User: The target is a Roadblock/LAMTOR2 domain-containing protein from unclassified Theionarchaea.

Target sequence: MDLEEVNQTLNELRESVHGVRGSFLAKKDSVITEDQCSSEYISSTLFFLVDQIRNSSKDVTSLVFQAEDRFTAFVFEDYILGVVSEGSTNVPFLGLLAGRVLREFNGHL

Starting minibinder: MSDARDDELYRVTITAPDGRELILIITLARARAILDALARLEVVLPDENGIERVYPSELRPTAEPGVYELAYGPDDPDPFRVRVEPVPQ

Predicted structure:
Amino acid sequence: MDLEEVNQTLNELRESVHGVRGSFLAKKDSVITEDQCSSEYISSTLFFLVDQIRNSSKDVTSLVFQAEDRFTAFVFEDYILGVVSEGSTNVPFLGLLAGRVLREFNGHL
Amino acid sequence: MSDARDDELYRVTITAPDGRELILIITLARARAILDALARLEVVLPDENGIERVYPSELRPTAEPGVYELAYGPDDPDPFRVRVEPVPQ
Repeated sequence: MDLEEVNQTLNELRESVHGVRGSFLAKKDSVITEDQCSSEYISSTLFFLVDQIRNSSKDVTSLVFQAEDRFTAFVFEDYILGVVSEGSTNVPFLGLLAGRVLREFNGHL
Repeated sequence: MSDARDDELYRVTITAPDGRELILIITLARARAILDALARLEVVLPDENGIERVYPSELRPTAEPGVYELAYGPDDPDPFRVRVEPVPQ
């Protein structure tokens, strides 16, 4: 899979969902690429939490952080898609798109 | 205008209940961002029937300054420990 293709997908996510300010895609604790988002230190924290929660025999499908901006992390296998958005962003719609993105990349990584 | 204190380096250590650690050497600004994120964390887990449930976390201060417990999920699991301390410059 081409890094440019992954980054273009993140650009399209930001352009197609109102309120999205940026996103990043990580595999385990390593950021693959990001769009308008400098959240590498957060991705390491998210992956560590997910990995340790999974070690307790619990399946994690997503983590949601709410601050001034909303930070939403979607998890699928070893991948984390982190999205920074306005509080008014349609999270259910974002989740559907995130699911498509993660399944698409899982088949090619 | 920059805040020079925000650029000071801090060590953030997150310790899992089994003793495994994540250690980050980051700026104060980034350490604050992590603490804010952890304080507002919600964990989504399937219940016994496979239905996803949302569980808010809690970032609790301890008696030791700069040390917190991150409680998450149902059934009162052992919390993660979060330590934030300055790195000598």

Model: All structures and binding effects here are model predictions, so experiments might show something different.

User: What happens on changing binder leucine 41 to glycine and leucine 45 to arginine?

Model: Predicted binding is improved, and this design becomes the incumbent. Loop residue Gly41 gives up leucine's packing against target Leu63 and Phe65. Strand residue Arg45 loses target Val60 and lies against the similarly charged Lys58. These contacts do not explain the gain, and neither mutation can be credited alone.

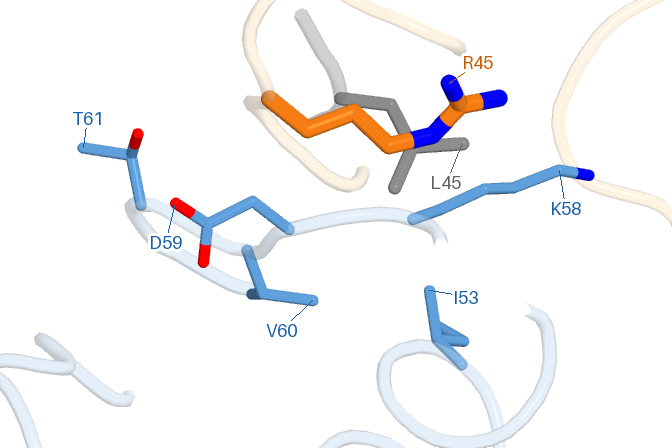
Leucine 45 to arginine near target Lys58 and Val60, with the old side chain gray, the new one orange and target residues blue. These views use one predicted model apiece and draw its polar contacts as dashes; the discussion ignores those that don't recur across predictions.

User: What about alanine 37 to leucine, in the binder's helix?

Model: It ranks lower, so alanine stays. Leucine keeps target Phe65 and trades Ala67 for Ile42 and Phe71, but binder Leu22 and Ile26 lose contacts. The branched side chain may shift the neighboring interface.

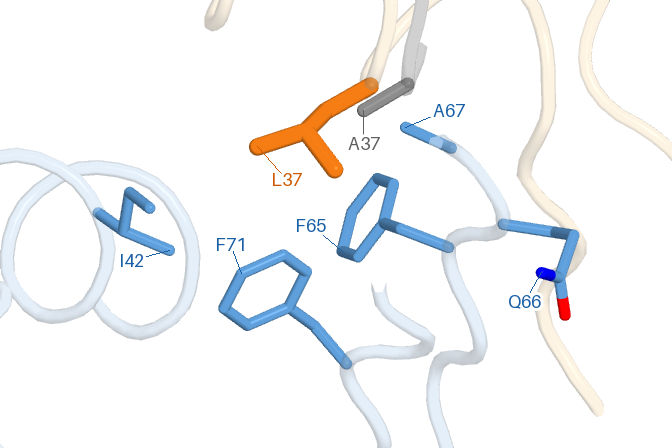
Alanine 37 to leucine beside target Ile42, Phe65 and Phe71.

User: And alanine 16 to glutamine with leucine 38 to glutamine?

Model: The pair is strongly disfavored by the calculation. In the incumbent, Ala16 rests on target Phe48 and Gln52, while Leu38 grazes target Thr45, Leu49 and Phe65. The variant cannot be placed reliably, so crowding or burial of a polar group is only a guess.

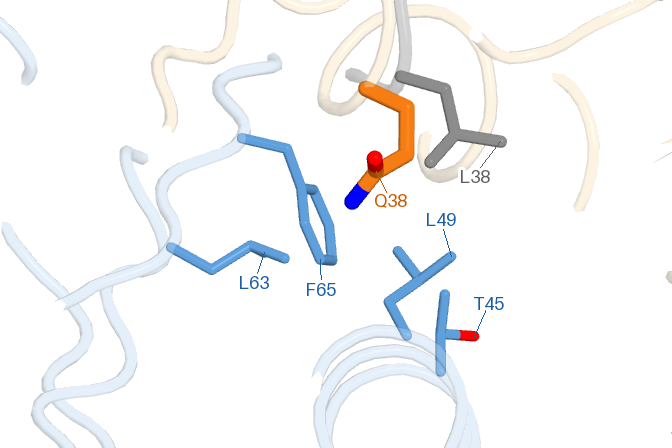
Leucine 38 to glutamine, overlaid on the incumbent's pose, near target Thr45, Leu49 and Phe65.

User: How about alanine 37 to isoleucine with aspartate 78 to asparagine?

Model: Predicted binding is greatly reduced. Binder Ala37 sits against target Phe65 and Ala67, whereas loop residue Asp78 only brushes target Ser56. That makes isoleucine the likelier culprit, but there is no trustworthy bound structure to confirm it.

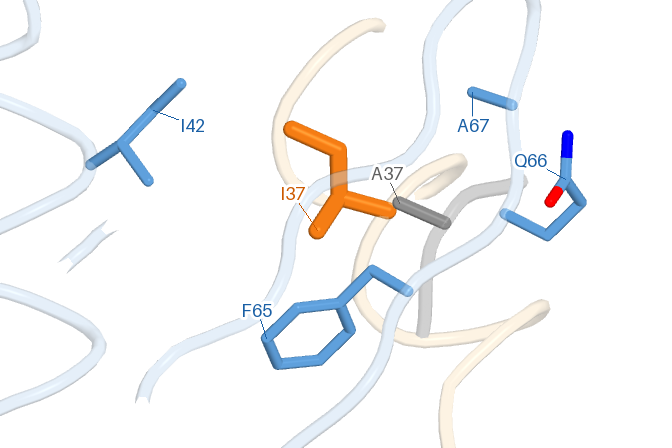
Alanine 37 to isoleucine near target Phe65 and Ala67.

User: What does aspartate 78 to glutamine do alone?

Model: It is predicted to be harmless, and the incumbent stays. Either side chain just skims target Ser56, suggesting that charge matters little at this edge.

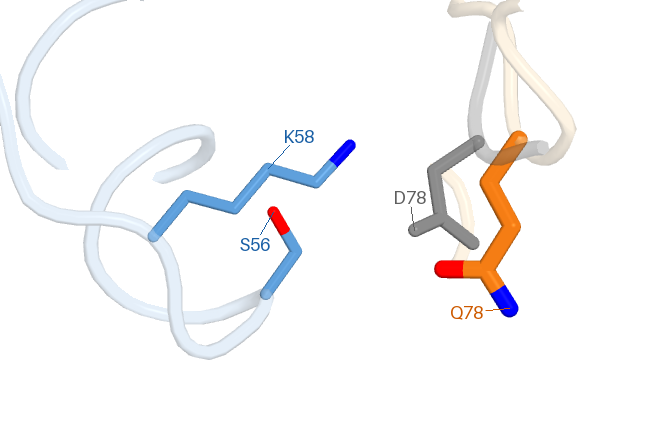
Aspartate 78 to glutamine near target Ser56 and Lys58.

User: And glutamate 21 to tyrosine, in the binder's second strand?

Model: This is expected to be a weaker binder. Tyrosine, like glutamate, hardly reaches target Phe48, and binder Ala16 loses its packing on that ring. The added aromatic surface appears to find no partner.

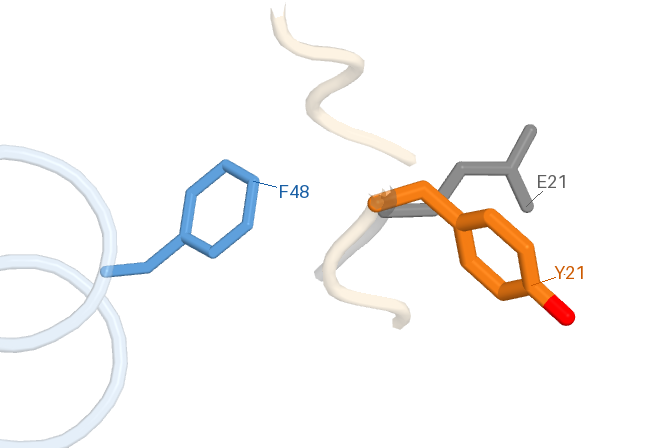
Glutamate 21 to tyrosine near target Phe48.

User: What about alanine 16 to glycine, in the first strand?

Model: It is predicted to be helpful and joins the incumbent. Glycine largely gives up alanine's contact with target Phe48 and Gln52, but binder Pro17 now packs against Gln52 and binder Asp18 hydrogen-bonds to it. Removing the methyl group may let the adjoining loop settle onto the target helix.

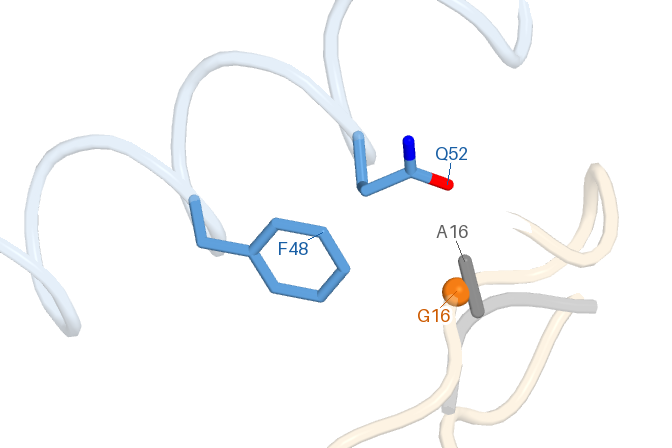
Alanine 16 to glycine beside target Phe48 and Gln52.

User: What comes of alanine 37 to methionine with glycine 41 to leucine?

Model: This design ranks far higher and becomes the incumbent. Where Ala37 meets target Phe65, Gln66 and Ala67, Met37 keeps Phe65 and reaches Ile42, Thr45 and Leu46 on the target helix. Leu41 replaces glycine's glancing contact with packing against target Leu46, Leu63, Val64 and Phe65. Together they appear to fill a hydrophobic groove between helix and strand, though their separate shares are unknown.

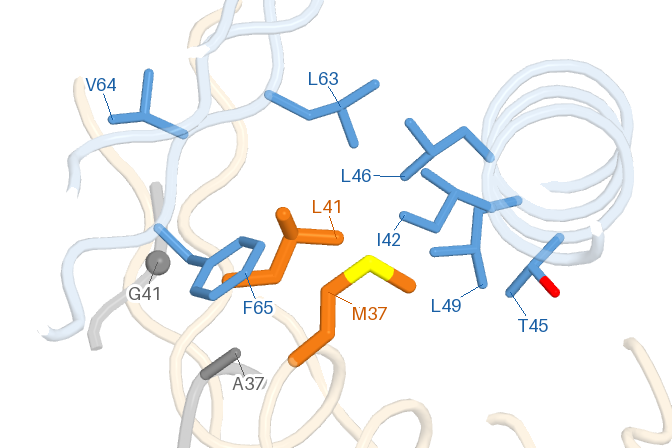
Alanine 37 to methionine and glycine 41 to leucine among target Ile42, Leu46, Leu63 and Phe65.

User: How do leucine 41 to phenylalanine and valine 43 to leucine fare?

Model: Predicted binding is reduced. Binder Phe41 retains only target Leu63 from leucine's partners, while strand residue Leu43 adds target Val60 to Ile53 and Leu63. The rigid ring may fit the groove less well, but the pair does not isolate it.

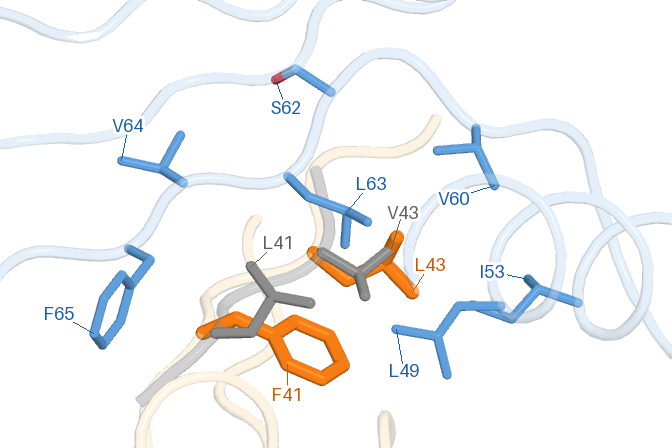
Leucine 41 to phenylalanine and valine 43 to leucine near target Ile53, Val60 and Leu63.

User: And leucine 41 to tryptophan by itself?

Model: It is disfavored by the calculation, so leucine remains. Tryptophan reaches target Leu49 and Ile53 but loses Leu46 and Val64, and binder Met37 comes away from target Thr45 and Leu46. Its bulk probably disturbs its neighbor's fit.

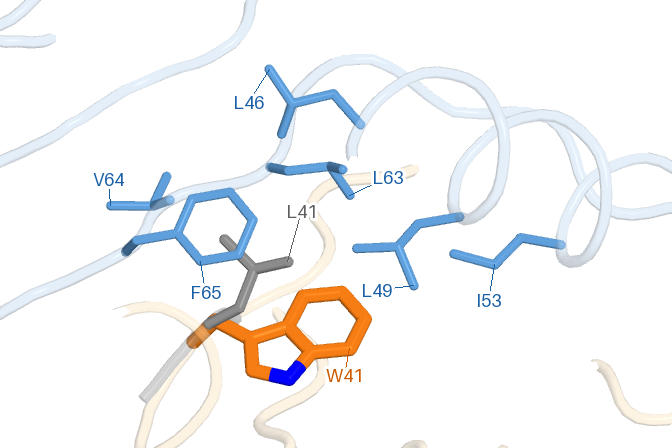
Leucine 41 to tryptophan among target Leu46, Leu49, Ile53 and Phe65.

User: What about methionine 37 to glycine with leucine 41 to lysine?

Model: This is expected to be a much weaker binder. Gly37 loses methionine's packing in the groove. Lys41 lies against target Leu49 and Leu63, losing Leu46, Val64 and Phe65. An emptied space and a charge among hydrophobic side chains could both be costly.

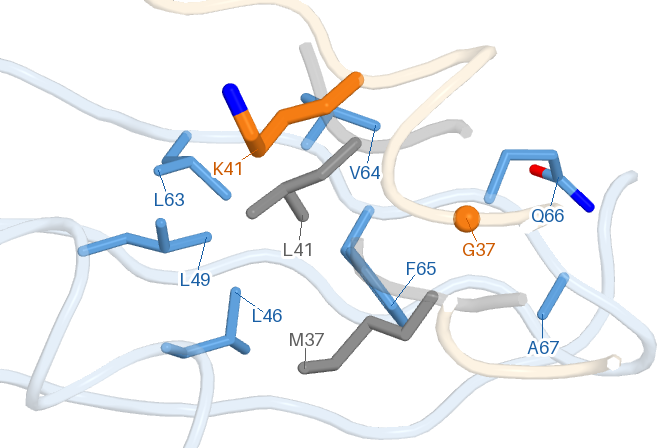
Methionine 37 to glycine and leucine 41 to lysine near target Leu49, Leu63 and Phe65.

User: And leucine 38 to alanine with glutamate 42 to alanine?

Model: The design ranks far lower. Binder position 38 has little target contact either way, and Ala42 keeps the backbone hydrogen bond to target Val64. Elsewhere, binder Met37 loses target Ile42 and binder Arg45 leaves target Lys58. The mutated residues' own contacts explain little, though Leu38 may support the binder's fold.

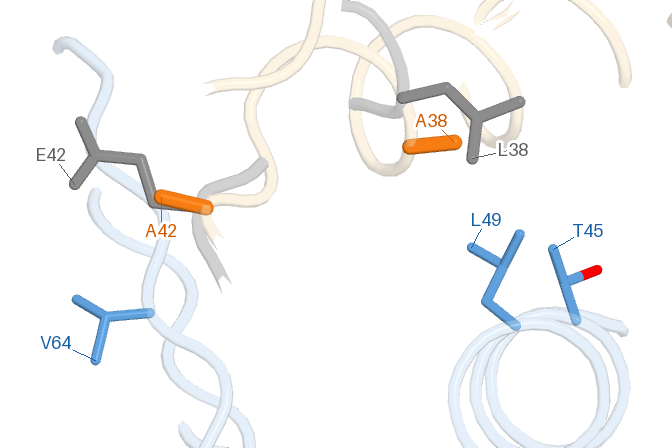
Leucine 38 to alanine and glutamate 42 to alanine near target Thr45, Leu49 and Val64.

User: What follows from glycine 16 to methionine with aspartate 18 to threonine?

Model: The pair is predicted to be very harmful. Met16 gains packing on target Phe48, Asp51 and Gln52, but Thr18 loses aspartate's hydrogen bonds to target Gln52 and Asn55 and finds no lasting partner. Either mutation could unseat the loop.

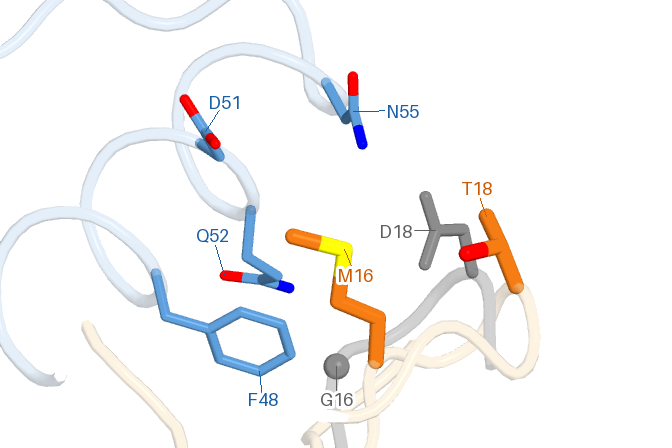
Glycine 16 to methionine and aspartate 18 to threonine near target Phe48, Gln52 and Asn55.

User: How about isoleucine 25 to valine with valine 44 to alanine?

Model: Predicted binding is reduced. Binder position 25 only grazes target Tyr41 in both forms. Ala44 keeps the backbone bonds to target Thr61 and Ser62 but loses valine's packing on Ser62. Alanine's lower preference for strands may also contribute.

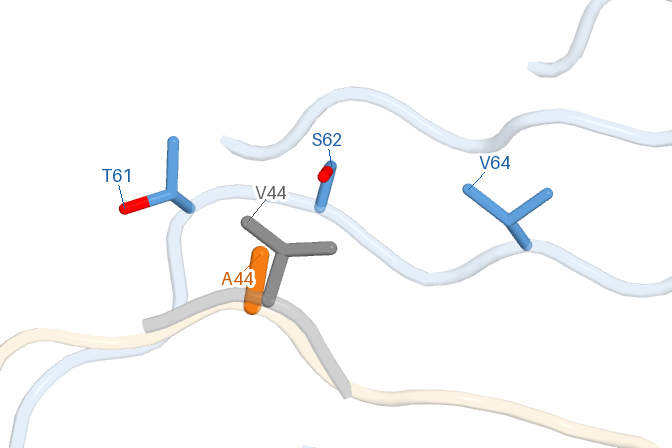
Valine 44 to alanine beside target Thr61, Ser62 and Val64.

User: And arginine 40 to glutamate with proline 46 to arginine?

Model: The calculation disfavors this design. Glu40, in the binder's helix, lacks arginine's hydrogen bond to the backbone of target Gln66, as expected of a side chain that cannot donate one. Arg46 meets target Thr61 in place of Asp59. Either change may be responsible.

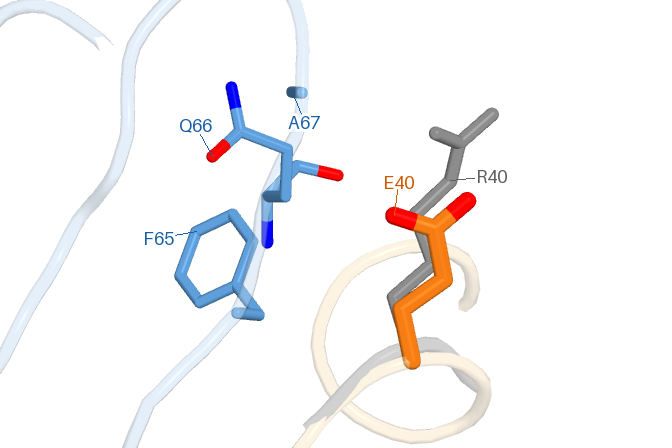
Arginine 40 to glutamate near target Phe65, Gln66 and Ala67.

User: What about aspartate 18 to histidine with glutamate 42 to phenylalanine?

Model: Predicted binding is essentially unchanged, and the incumbent stays. His18 trades hydrogen bonds with target Gln52 and Asn55 for packing on Asn55, while binder Arg20 replaces Pro17 against Gln52. Phe42 preserves the backbone bond to target Val64. Neither acidic side chain seems essential, although opposing effects could cancel.

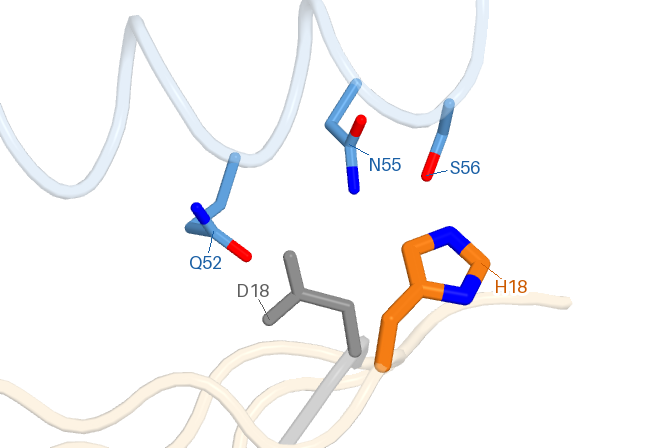
Aspartate 18 to histidine near target Gln52 and Asn55.

User: Which design is best overall?

Model: The incumbent carrying Gly16, Met37 and Arg45, with Leu41 as at the start. It is expected to be a much stronger binder than the starting design, and its interface is predicted with confidence.

Its sequence: MSDARDDELYRVTITGPDGRELILIITLARARAILDMLARLEVVRPDENGIERVYPSELRPTAEPGVYELAYGPDDPDPFRVRVEPVPQ

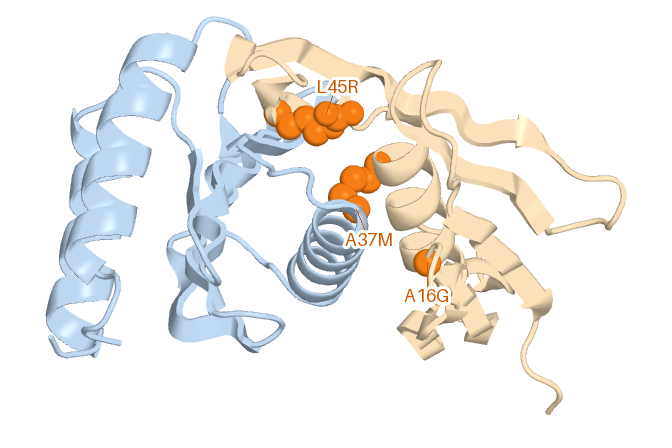
The whole complex, with the target pale blue, the binder pale orange and side chains that differ from the start as orange spheres.

User: What does this target want from a binder?

Model: The predictions favor well-fitted hydrophobic side chains in the groove lined by target Ile42, Leu46, Leu63 and Phe65: flexible methionine at binder position 37, together with leucine at 41. Beside it, binder positions 42 and 44 pair through their backbones with the target strand, with valine preferred at 44 and Arg40 bonding to target Gln66, though those preferences rest on paired mutations.

Along the target helix, binder Ile14, Leu22 and Phe80 cover target Phe48, and binder Ile26 and Ile34 meet target Tyr41, all untested by mutation. Glycine is favored at binder position 16, apparently letting the next loop reach target Gln52 and Asn55.

The predictions disfavor leucine at binder position 37, tryptophan at 41 and tyrosine at 21. Paired mutations also caution against isoleucine or glycine at 37, phenylalanine or lysine at 41, long side chains at 16, and replacing Leu38, however little it touches the target.